# Editing an antibody Fv against a Paenibacillus immunity 70 family protein

The target, an immunity 70 family protein from Paenibacillus: MAVAFKAEFLYYVVGSGSFLHSFFSTIAYRLESKEWGSVYPILMKQLYDSKVESESLPELRNEVVRVREELKLFPPTDIIWDFDDLSKQPPWGDNISPEITSLSNYFVSSEGKDLFNLILMAIDEATEAGITLEITEFP

The starting Fv: VH: DVQLVEPGAELVQPGASVKMSCKASGYTVSKYKMNWEKQRPGKGLEWIGNIRPLYETLNYDDKFKSKATLTIDTSSNTAYMQLSSLTSEDSAVYYCTRSQSLLLAYWGQGTSVTVSS VL: DIVMTQSQKFMSTSVGDRVSITCKASQNVNSYLAWYQQKPGQSPKALIYLASSRHTGVPDRFTGSGSGTDFTLTISNVQSEDLADYFCLQVRSSSYTFGGGTKLEIK

Structure prediction before any mutation:
């Protein structure tokens, strides 16, 4: 089952739900001292748990930009696949592209797109339209 | 309209298992967290755990890890909780609840489980 | 686990009064705190989320306040139908915890 960022009728396809969960897991573990949502509450609590109202999208954007910058300091081997079970590993193990040099560029969608670019595009679309942003299943 | 429908009552014997349903309507069951809570007469609520197929996540309170099993059947849009090794302490009302915006926004009517002595 | 304490187990008030129900967390929960109402013989109903936001359809006489560890549910102009148990819930951690509840009685 694939998941996407959704702005009303537009879908920004990510990949599997477990893959997208690994993005949030890595942030909570590495950037939030294992305290989920303590530093980036709009991203980690509102977007992750439900949806983000248009009034909070500018703050969400700032959080995402900061997360992208901070993850540049972490090697790809610092990935946390599942915050709820630290023994789980990515399905591909260590078999990643040599172009992936940090956690900032580790997350690549099933269509080969940078996940940070996808979420920033989705935020910008929802902001311009004055609508909510959410994560949902992609048919 | 979002609705969560639970069976009203279950009478079960000690040591047995019971599997209760929570039929969702008005939304796709896999999208939001589905939680379960226990309430014994005259006592407060205890959160058991939640499941969210969207992220492939499953969480339990430590007290319920070996007691409860949460599943989702997406084809019937139904959540399930199974309780194993029943004792009199498991006699309670059990609610299913759907999260929205960090709130248990929708509540089932509850399933009253009575473990015969 | 984060322990949620409602030190007032019972409160008695009169129609038209203002009452405040408190909830204290053992650790900082930011604003990840919700309030629920349970009338006799019914399942709980959602009142407040994110400490101060009213759920759809909740009358404006119900207000939530606080952040961090100290939270208050205030009911102004109490009505006879407000007879219920009131519970707080923290959702900051992955393991949610309820307060023990406060029973509001109307004289």
């Amino acid at each position: 089952m694939a998941v996407a960022f959704k702005a009303e009728f537009l879908y920004y396809v990510v990949g599997s739900g477990s893959f997208l969960h690994s993005f949030f897991s890595t942030i909570a573990y590495r950037l939030e001292s294992k305290e989920w949502g303590s530093v980036y509450p709009i991203l980690m609590k509102q977007l992750y748990d439900s949806k983000v109202e248009s009034e909070s999208l500018p703050e969400l954007r700032n959080e995402v930009v900061r997360v992208r910058e901070e993850l540049k300091l972490f090697p790809p081997t610092d990935i946390i696949w599942d915050f709820d079970d630290l023994s789980k590993q990515p399905p591909w193990g260590d078999n990643i592209s040599p172009e992936i040099t940090s956690l900032s560029n580790y997350f690549v969608s099933s269509e080969g797109k940078d996940l940070f670019n996808l979420i920033l595009m989705a935020i910008d679309e929802a902001t311009e339209a004055g609508i909510t942003l959410e994560i949902t299943e992609f048919p | 309209d979002v609705q969560l429908v639970e069976p009203g009552a279950e009478l079960v014997q000690p040591g047995a298992s019971v599997k209760m349903s929570c039929k969702a309507s008005g939304y796709t069951v896999s999208k939001y967290k589905m939680n379960w809570e226990k309430q014994r007469p005259g006592k407060g609520l205890e959160w058991i755990g939640n499941i969210r197929p969207l992220y492939e996540t499953l969480n339990y309170d430590d007290k319920f890890k070996s007691k409860a099993t949460l599943t989702i059947d997406t084809s019937s849009n139904t959540a399930y909780m199974q309780l194993s090794s029943l004792t009199s302490e498991d006699s309670a009302v059990y609610y299913c609840t759907r999260s929205q915006s960090l709130l248990l926004a929708y509540w089932g009517q509850g399933t009253s489980v009575t473990v015969s002595s | 686990d984060i322990v949620m304490t409602q030190s007032q187990k019972f409160m008695s008030t009169s129609v038209g009064d203002r009452v405040s129900i408190t909830c204290k967390a053992s650790q900082n929960v930011n604003s990840y705190l919700a309030w629920y109402q349970q009338k006799p013989g019914q399942s709980p109903k959602a009142l407040i989320y994110l400490a101060s936001s009213r759920h759809t359809g909740v009358p404006d006489r119900f207000t939530g306040s606080g952040s961090g560890t100290d939270f208050t549910l205030t009911i102004s102009n109490v009505q006879s139908e407000d007879l219920a148990d009131y519970f707080c819930l923290q959702v900051r951690s992955s393991s949610y915890t309820f307060g023990g509840g406060t029973k509001l009685e109307i004289k």

The site centred on the target's helical residues around His21 and from Lys45 to Asp49, beside a strand running from Ile135 to Glu137. Binder residues are marked VH or VL, and numbering is sequential along each chain. Structures and outcomes alike were computed, and none was checked by experiment.

In the starting model, VH Leu54 and VH Tyr55 of CDR-H2 lay against a largely nonpolar patch between helices and strand. Salt bridges surrounded them, joining VH Lys31 to target Glu134, VH Lys33 to target Asp49, and VL Arg92 to target Glu35. This design was the first running best.

## VH L54H and N59S, VL V91Y

VH L54H and N59S with VL V91Y reduced predicted binding. VH Leu54 had rested on target Val3 and the Ile135 to Glu137 strand, where a more polar histidine may fit poorly. VH Asn59 had only grazed target Asp84, while VL Val91 had hydrogen-bonded to target Lys45 through its backbone. The variant could not be placed reliably, so its new contacts were unknown.

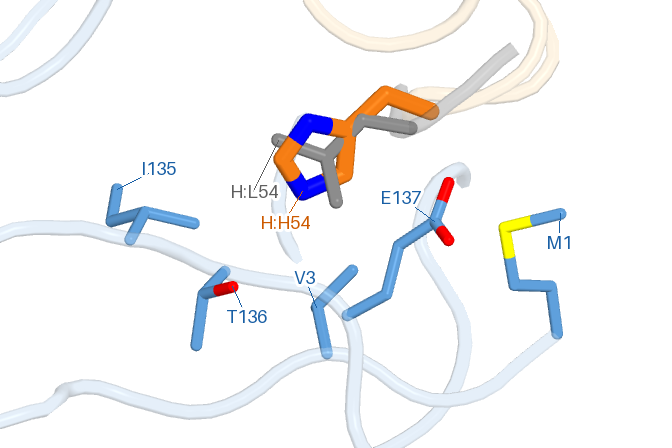
VH L54H beside target Val3 and Ile135 to Glu137, with the old side chain gray, the new one orange and target residues blue. In every panel, a dashed line is a polar contact in that particular model; the text follows the consensus of the predictions, so the two can differ.

## VH K31R and S101V

The variant carrying VH K31R and S101V underperformed the running best in silico. Arginine kept the charge with which VH Lys31 had paired with target Glu134, and VH Ser101 had hardly reached target Ser50. No dependable binding mode emerged, and the old contacts did not explain the loss.

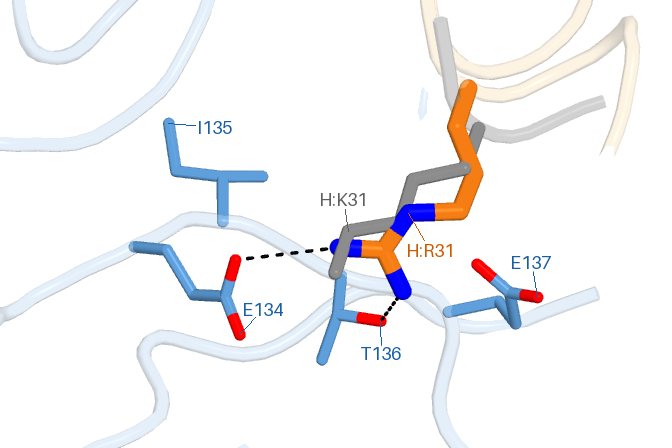
VH K31R near target Glu134 to Glu137.

## VH S30L and K31H, VL Y32L

With VH S30L and K31H plus VL Y32L, predicted affinity was lower. VH Ser30 had hydrogen-bonded to target Glu137, which a leucine side chain cannot do, and a mostly neutral histidine would be a poor salt-bridge partner for target Glu134. VL Tyr32 had leaned on target Lys45. With the new placement uncertain, any of these edits could have contributed.

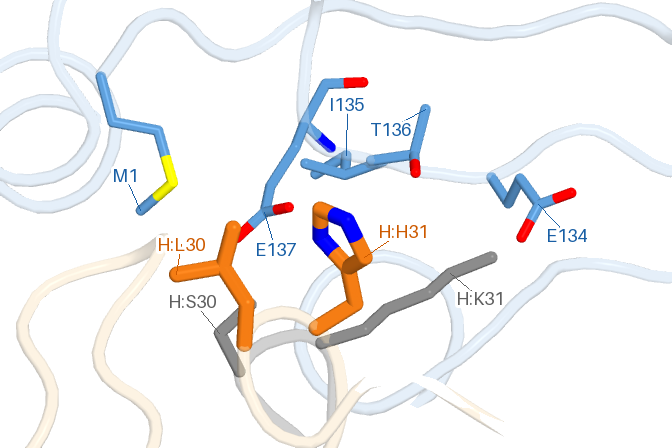
VH K31H and S30L near target Glu134 and Glu137, with the variant laid onto the earlier pose.

## VH Y32T, L54W and Q100S

Combining VH Y32T, L54W and Q100S made the modelled interaction much weaker. VH Tyr32 and VH Gln100 had only brushed target Ser50, so suspicion fell on the loss of the well-packed VH Leu54. Tryptophan may be too bulky against the strand, though there was no trustworthy complex to confirm it.

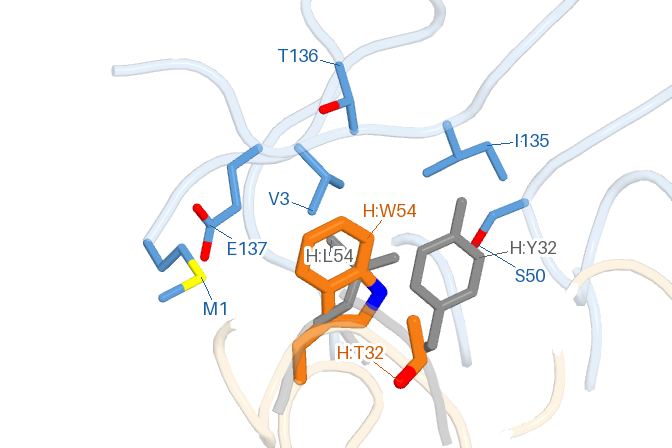
VH L54W and Y32T with target Val3, Ser50 and Ile135 to Glu137.

## VH K31D and Y55S, VL Y32Q

VH K31D and Y55S with VL Y32Q were predicted to be very harmful. VH Tyr55 had nestled among target Leu20, His21, Tyr48 and Ile135 while hydrogen-bonding to the Tyr48 backbone, a span serine cannot cover. Aspartate at VH 31 might also repel target Glu134, and the VL edit removed the ring beside target Lys45. The Fv found no convincing position.

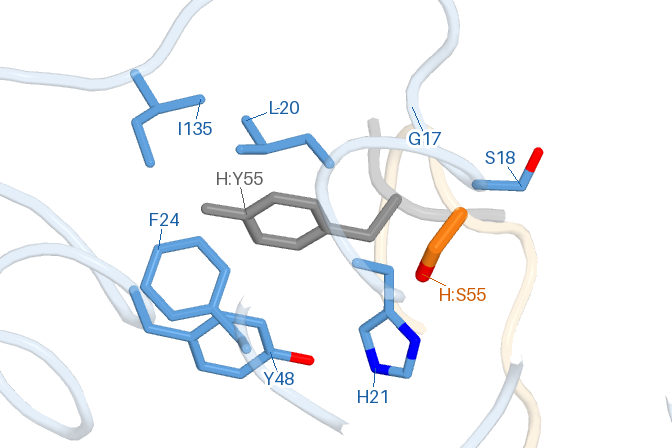
VH Y55S among target Leu20, His21, Tyr48 and Ile135, with the variant superposed on the earlier pose.

## VH Y55V, S101A and L102F

Predicted binding fell sharply with VH Y55V, S101A and L102F. Valine is hydrophobic but lacks tyrosine's reach and hydroxyl, which suggested that greasiness alone was insufficient at VH 55. Phenylalanine could also have crowded target Lys45 and Asp49, where VH Leu102 had sat. The new geometry was too uncertain to tell.

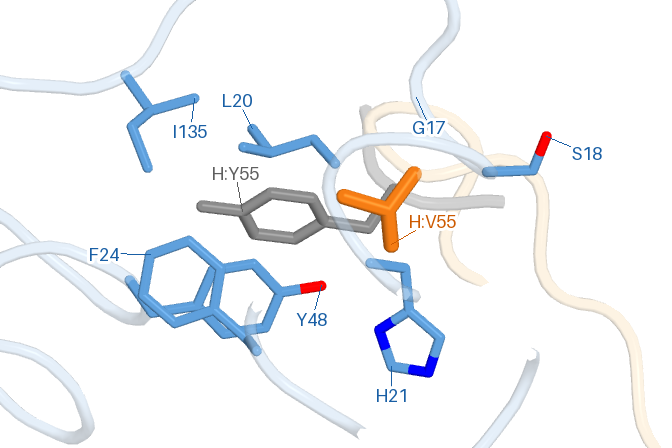
VH Y55V with target Leu20, His21, Phe24 and Tyr48.

## VH Y55R and E56T

VH Y55R and E56T together underperformed by a wide margin in silico. Arginine has ample length, but would bring a charge into the largely nonpolar surroundings of VH Tyr55. Threonine shortened the side chain with which VH Glu56 had met target Ser18. Neither new residue could be located with confidence.

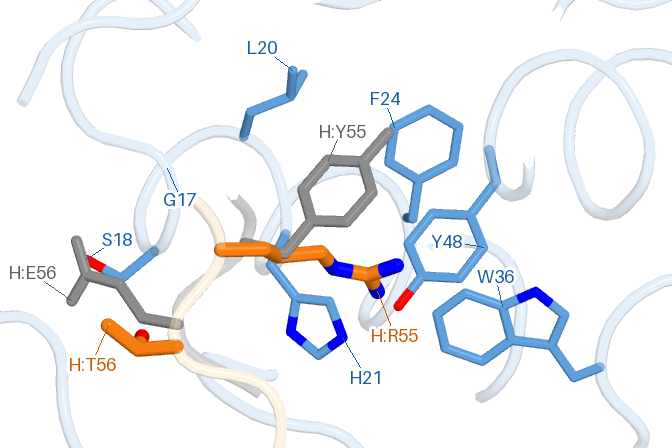
VH Y55R and E56T near target Ser18, His21 and Tyr48, with the variant laid onto the earlier pose.

## VH S30T, R52Q and Y55E

Predicted affinity was far lower for VH S30T, R52Q and Y55E. VH Arg52 and VH Tyr55 had both hydrogen-bonded to the backbone of target Tyr48, and replacing them together probably mattered more than the conservative edit beside target Glu137. No settled arrangement emerged, and the starting design remained the running best.

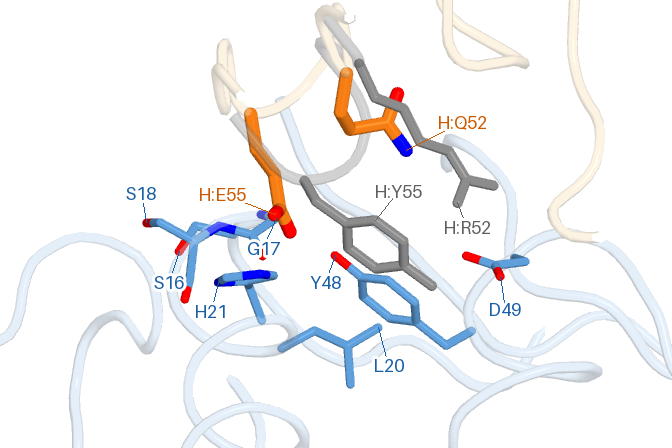
VH Y55E and R52Q near target His21, Tyr48 and Asp49, with the variant superposed on the earlier pose.

## VH S101G, VL S94R

VH S101G with VL S94R improved predicted binding. Where VH Ser101 had skimmed target Ser50, glycine made a backbone hydrogen bond to target Asp49, perhaps because its flexibility let CDR-H3 settle closer. VL Ser94 had lacked a steady partner, whereas arginine packed against target Asp84, a complementary charge, although no salt bridge was seen.

Elsewhere, VH Glu56 gained a hydrogen bond to target Ser18, and VH Leu102 lost its packing against target Lys45. Both edits were carried forward in the new running best.

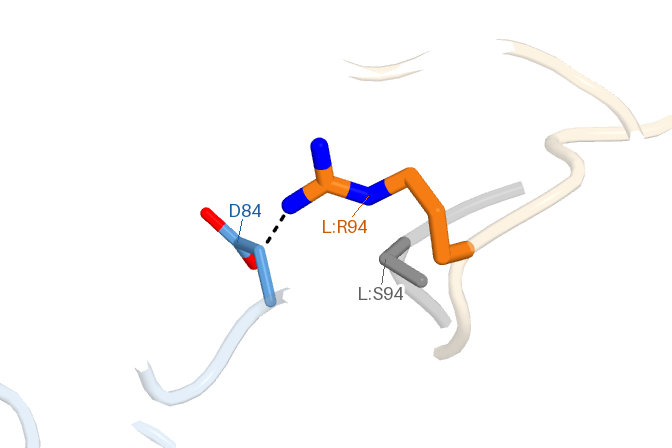
VL S94R beside target Asp84, with the old binder laid onto the new pose.

## VH K31D, L54M and T57I

Adding VH K31D, L54M and T57I greatly weakened the modelled interaction. The charge facing target Glu134 was again reversed, flexible methionine replaced the branched leucine against target Val3, and a larger side chain replaced VH Thr57 against target His21. Without a reliable complex, their effects could not be separated.

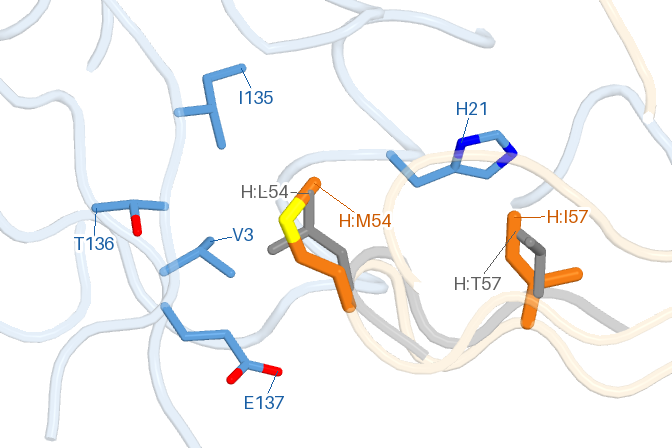
VH L54M and T57I with target Val3, His21 and Thr136.

## VH Y55I and E56Q, VL Y32H

VH Y55I and E56Q with VL Y32H strongly reduced predicted binding. All the replaced residues had made hydrogen bonds to the target in the running best: VH Tyr55 to the Tyr48 backbone, VH Glu56 to Ser18 and the Gly17 backbone, and VL Tyr32 to the Trp36 backbone. The new contacts were unresolved, but isoleucine presumably shared valine's shortcomings.

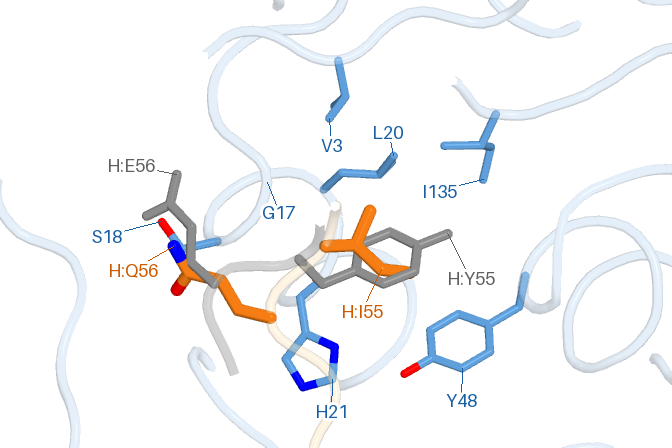
VH Y55I and E56Q near target Gly17, Ser18, His21 and Tyr48.

## VH G101P, VL R94S

The pairing of VH G101P with VL R94S was predicted to be severely harmful. Proline restricts the backbone and has no amide hydrogen, so it may have prevented the bond that VH Gly101 made to target Asp49. The arginine against target Asp84 went at the same time, and no credible docking remained.

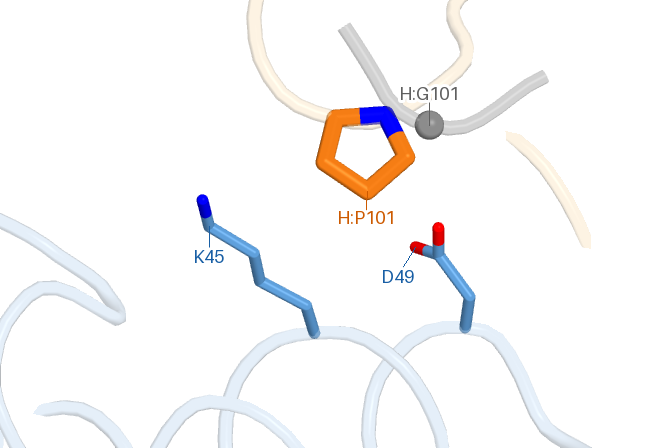
VH G101P beside target Lys45 and Asp49.

## VH K31L and L102M, VL Y32D

VH K31L and L102M with VL Y32D outperformed the running best in silico. VH Leu31 exchanged the salt bridge with target Glu134 for a backbone hydrogen bond to target Ser50. VH Met102 lightly brushed target Trp36 and Lys45, where leucine had held no steady contact. VL Asp32 lost tyrosine's bond to the target Trp36 backbone and found no lasting replacement.

CDR-H2 contacts shifted too. VH Arg52 bonded to target Ser50 instead of the Asp49 backbone, VH Tyr55 traded target Ile135 for Phe24, and VH Leu54 left target Glu137. The gain may have reflected a small reseating of the Fv, and no single edit could be credited. All were kept in the new running best.

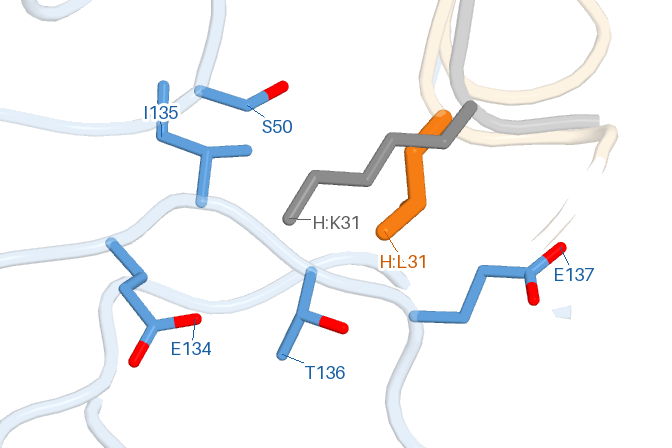
VH K31L with target Ser50 and Glu134 to Glu137.

## VH S30Y, VL R92K

Predicted binding was essentially unchanged by VH S30Y and VL R92K. VH Tyr30 lay against target Glu137 in place of serine's hydrogen bond, and VL Lys92 preserved the salt bridge to target Glu35, though not arginine's packing. VH Leu31 gained contact with target Thr136 but lost its bond to Ser50. These exchanges apparently balanced, and the edits were not kept.

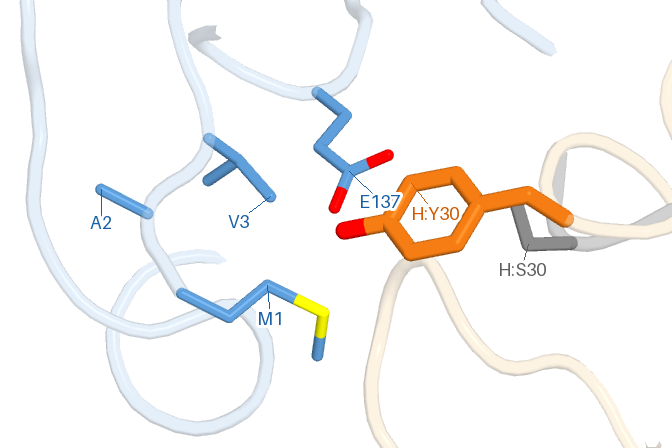
VH S30Y near target Met1 to Val3 and Glu137.

## VH G101S, VL R94S

The reversions VH G101S and VL R94S lowered predicted affinity. VH Ser101 merely grazed target Asp49, without glycine's backbone bond, and VH Leu31 lost its bond to target Ser50. VL Ser94 still touched target Asp84, hinting that the glycine mattered more, although neither edit was tested alone. The running best stood.

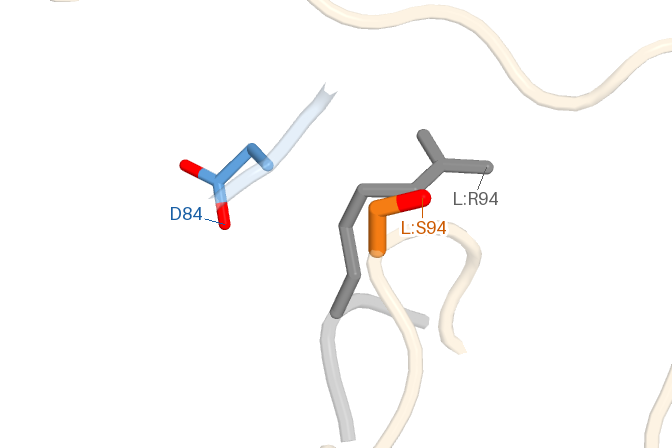
VL R94S beside target Asp84.

## The final design and what the target wants

The overall best carried VH K31L, S101G and L102M with VL Y32D and S94R. Its predicted binding was far better than the start's, with moderate confidence in the modelled interface.

Its sequence: VH: DVQLVEPGAELVQPGASVKMSCKASGYTVSLYKMNWEKQRPGKGLEWIGNIRPLYETLNYDDKFKSKATLTIDTSSNTAYMQLSSLTSEDSAVYYCTRSQGMLLAYWGQGTSVTVSS VL: DIVMTQSQKFMSTSVGDRVSITCKASQNVNSDLAWYQQKPGQSPKALIYLASSRHTGVPDRFTGSGSGTDFTLTISNVQSEDLADYFCLQVRSRSYTFGGGTKLEIK

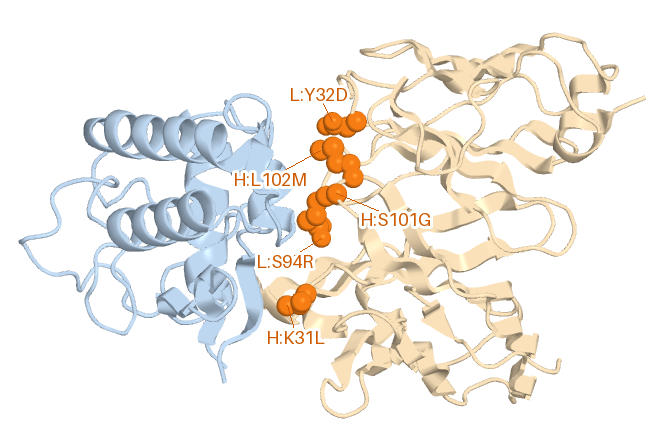
The final complex, with the target pale blue, the binder pale orange and side chains that differ from the start as orange spheres.

The predictions favored an interface built on CDR-H2. That meant leucine at VH 54 against target Val3, Ile135 and Thr136, and tyrosine at VH 55, packing among target Leu20, His21, Phe24 and Tyr48 and bonding to the Tyr48 backbone. Every variant replacing either fared worse, though always alongside other edits. VH Arg52 and VH Glu56 supplied flanking hydrogen bonds.

Around that core, the predictions favored glycine at VH 101 for a backbone bond to target Asp49, together with arginine at VL 94 near target Asp84. Either arginine or lysine at VL 92 served target Glu35, VH 30 tolerated a ring, and neither the Glu134 salt bridge nor VL Tyr32 was indispensable. They argued against small, aliphatic or charged residues at VH 55, reshaping VH 54, aspartate at VH 31 and proline at VH 101.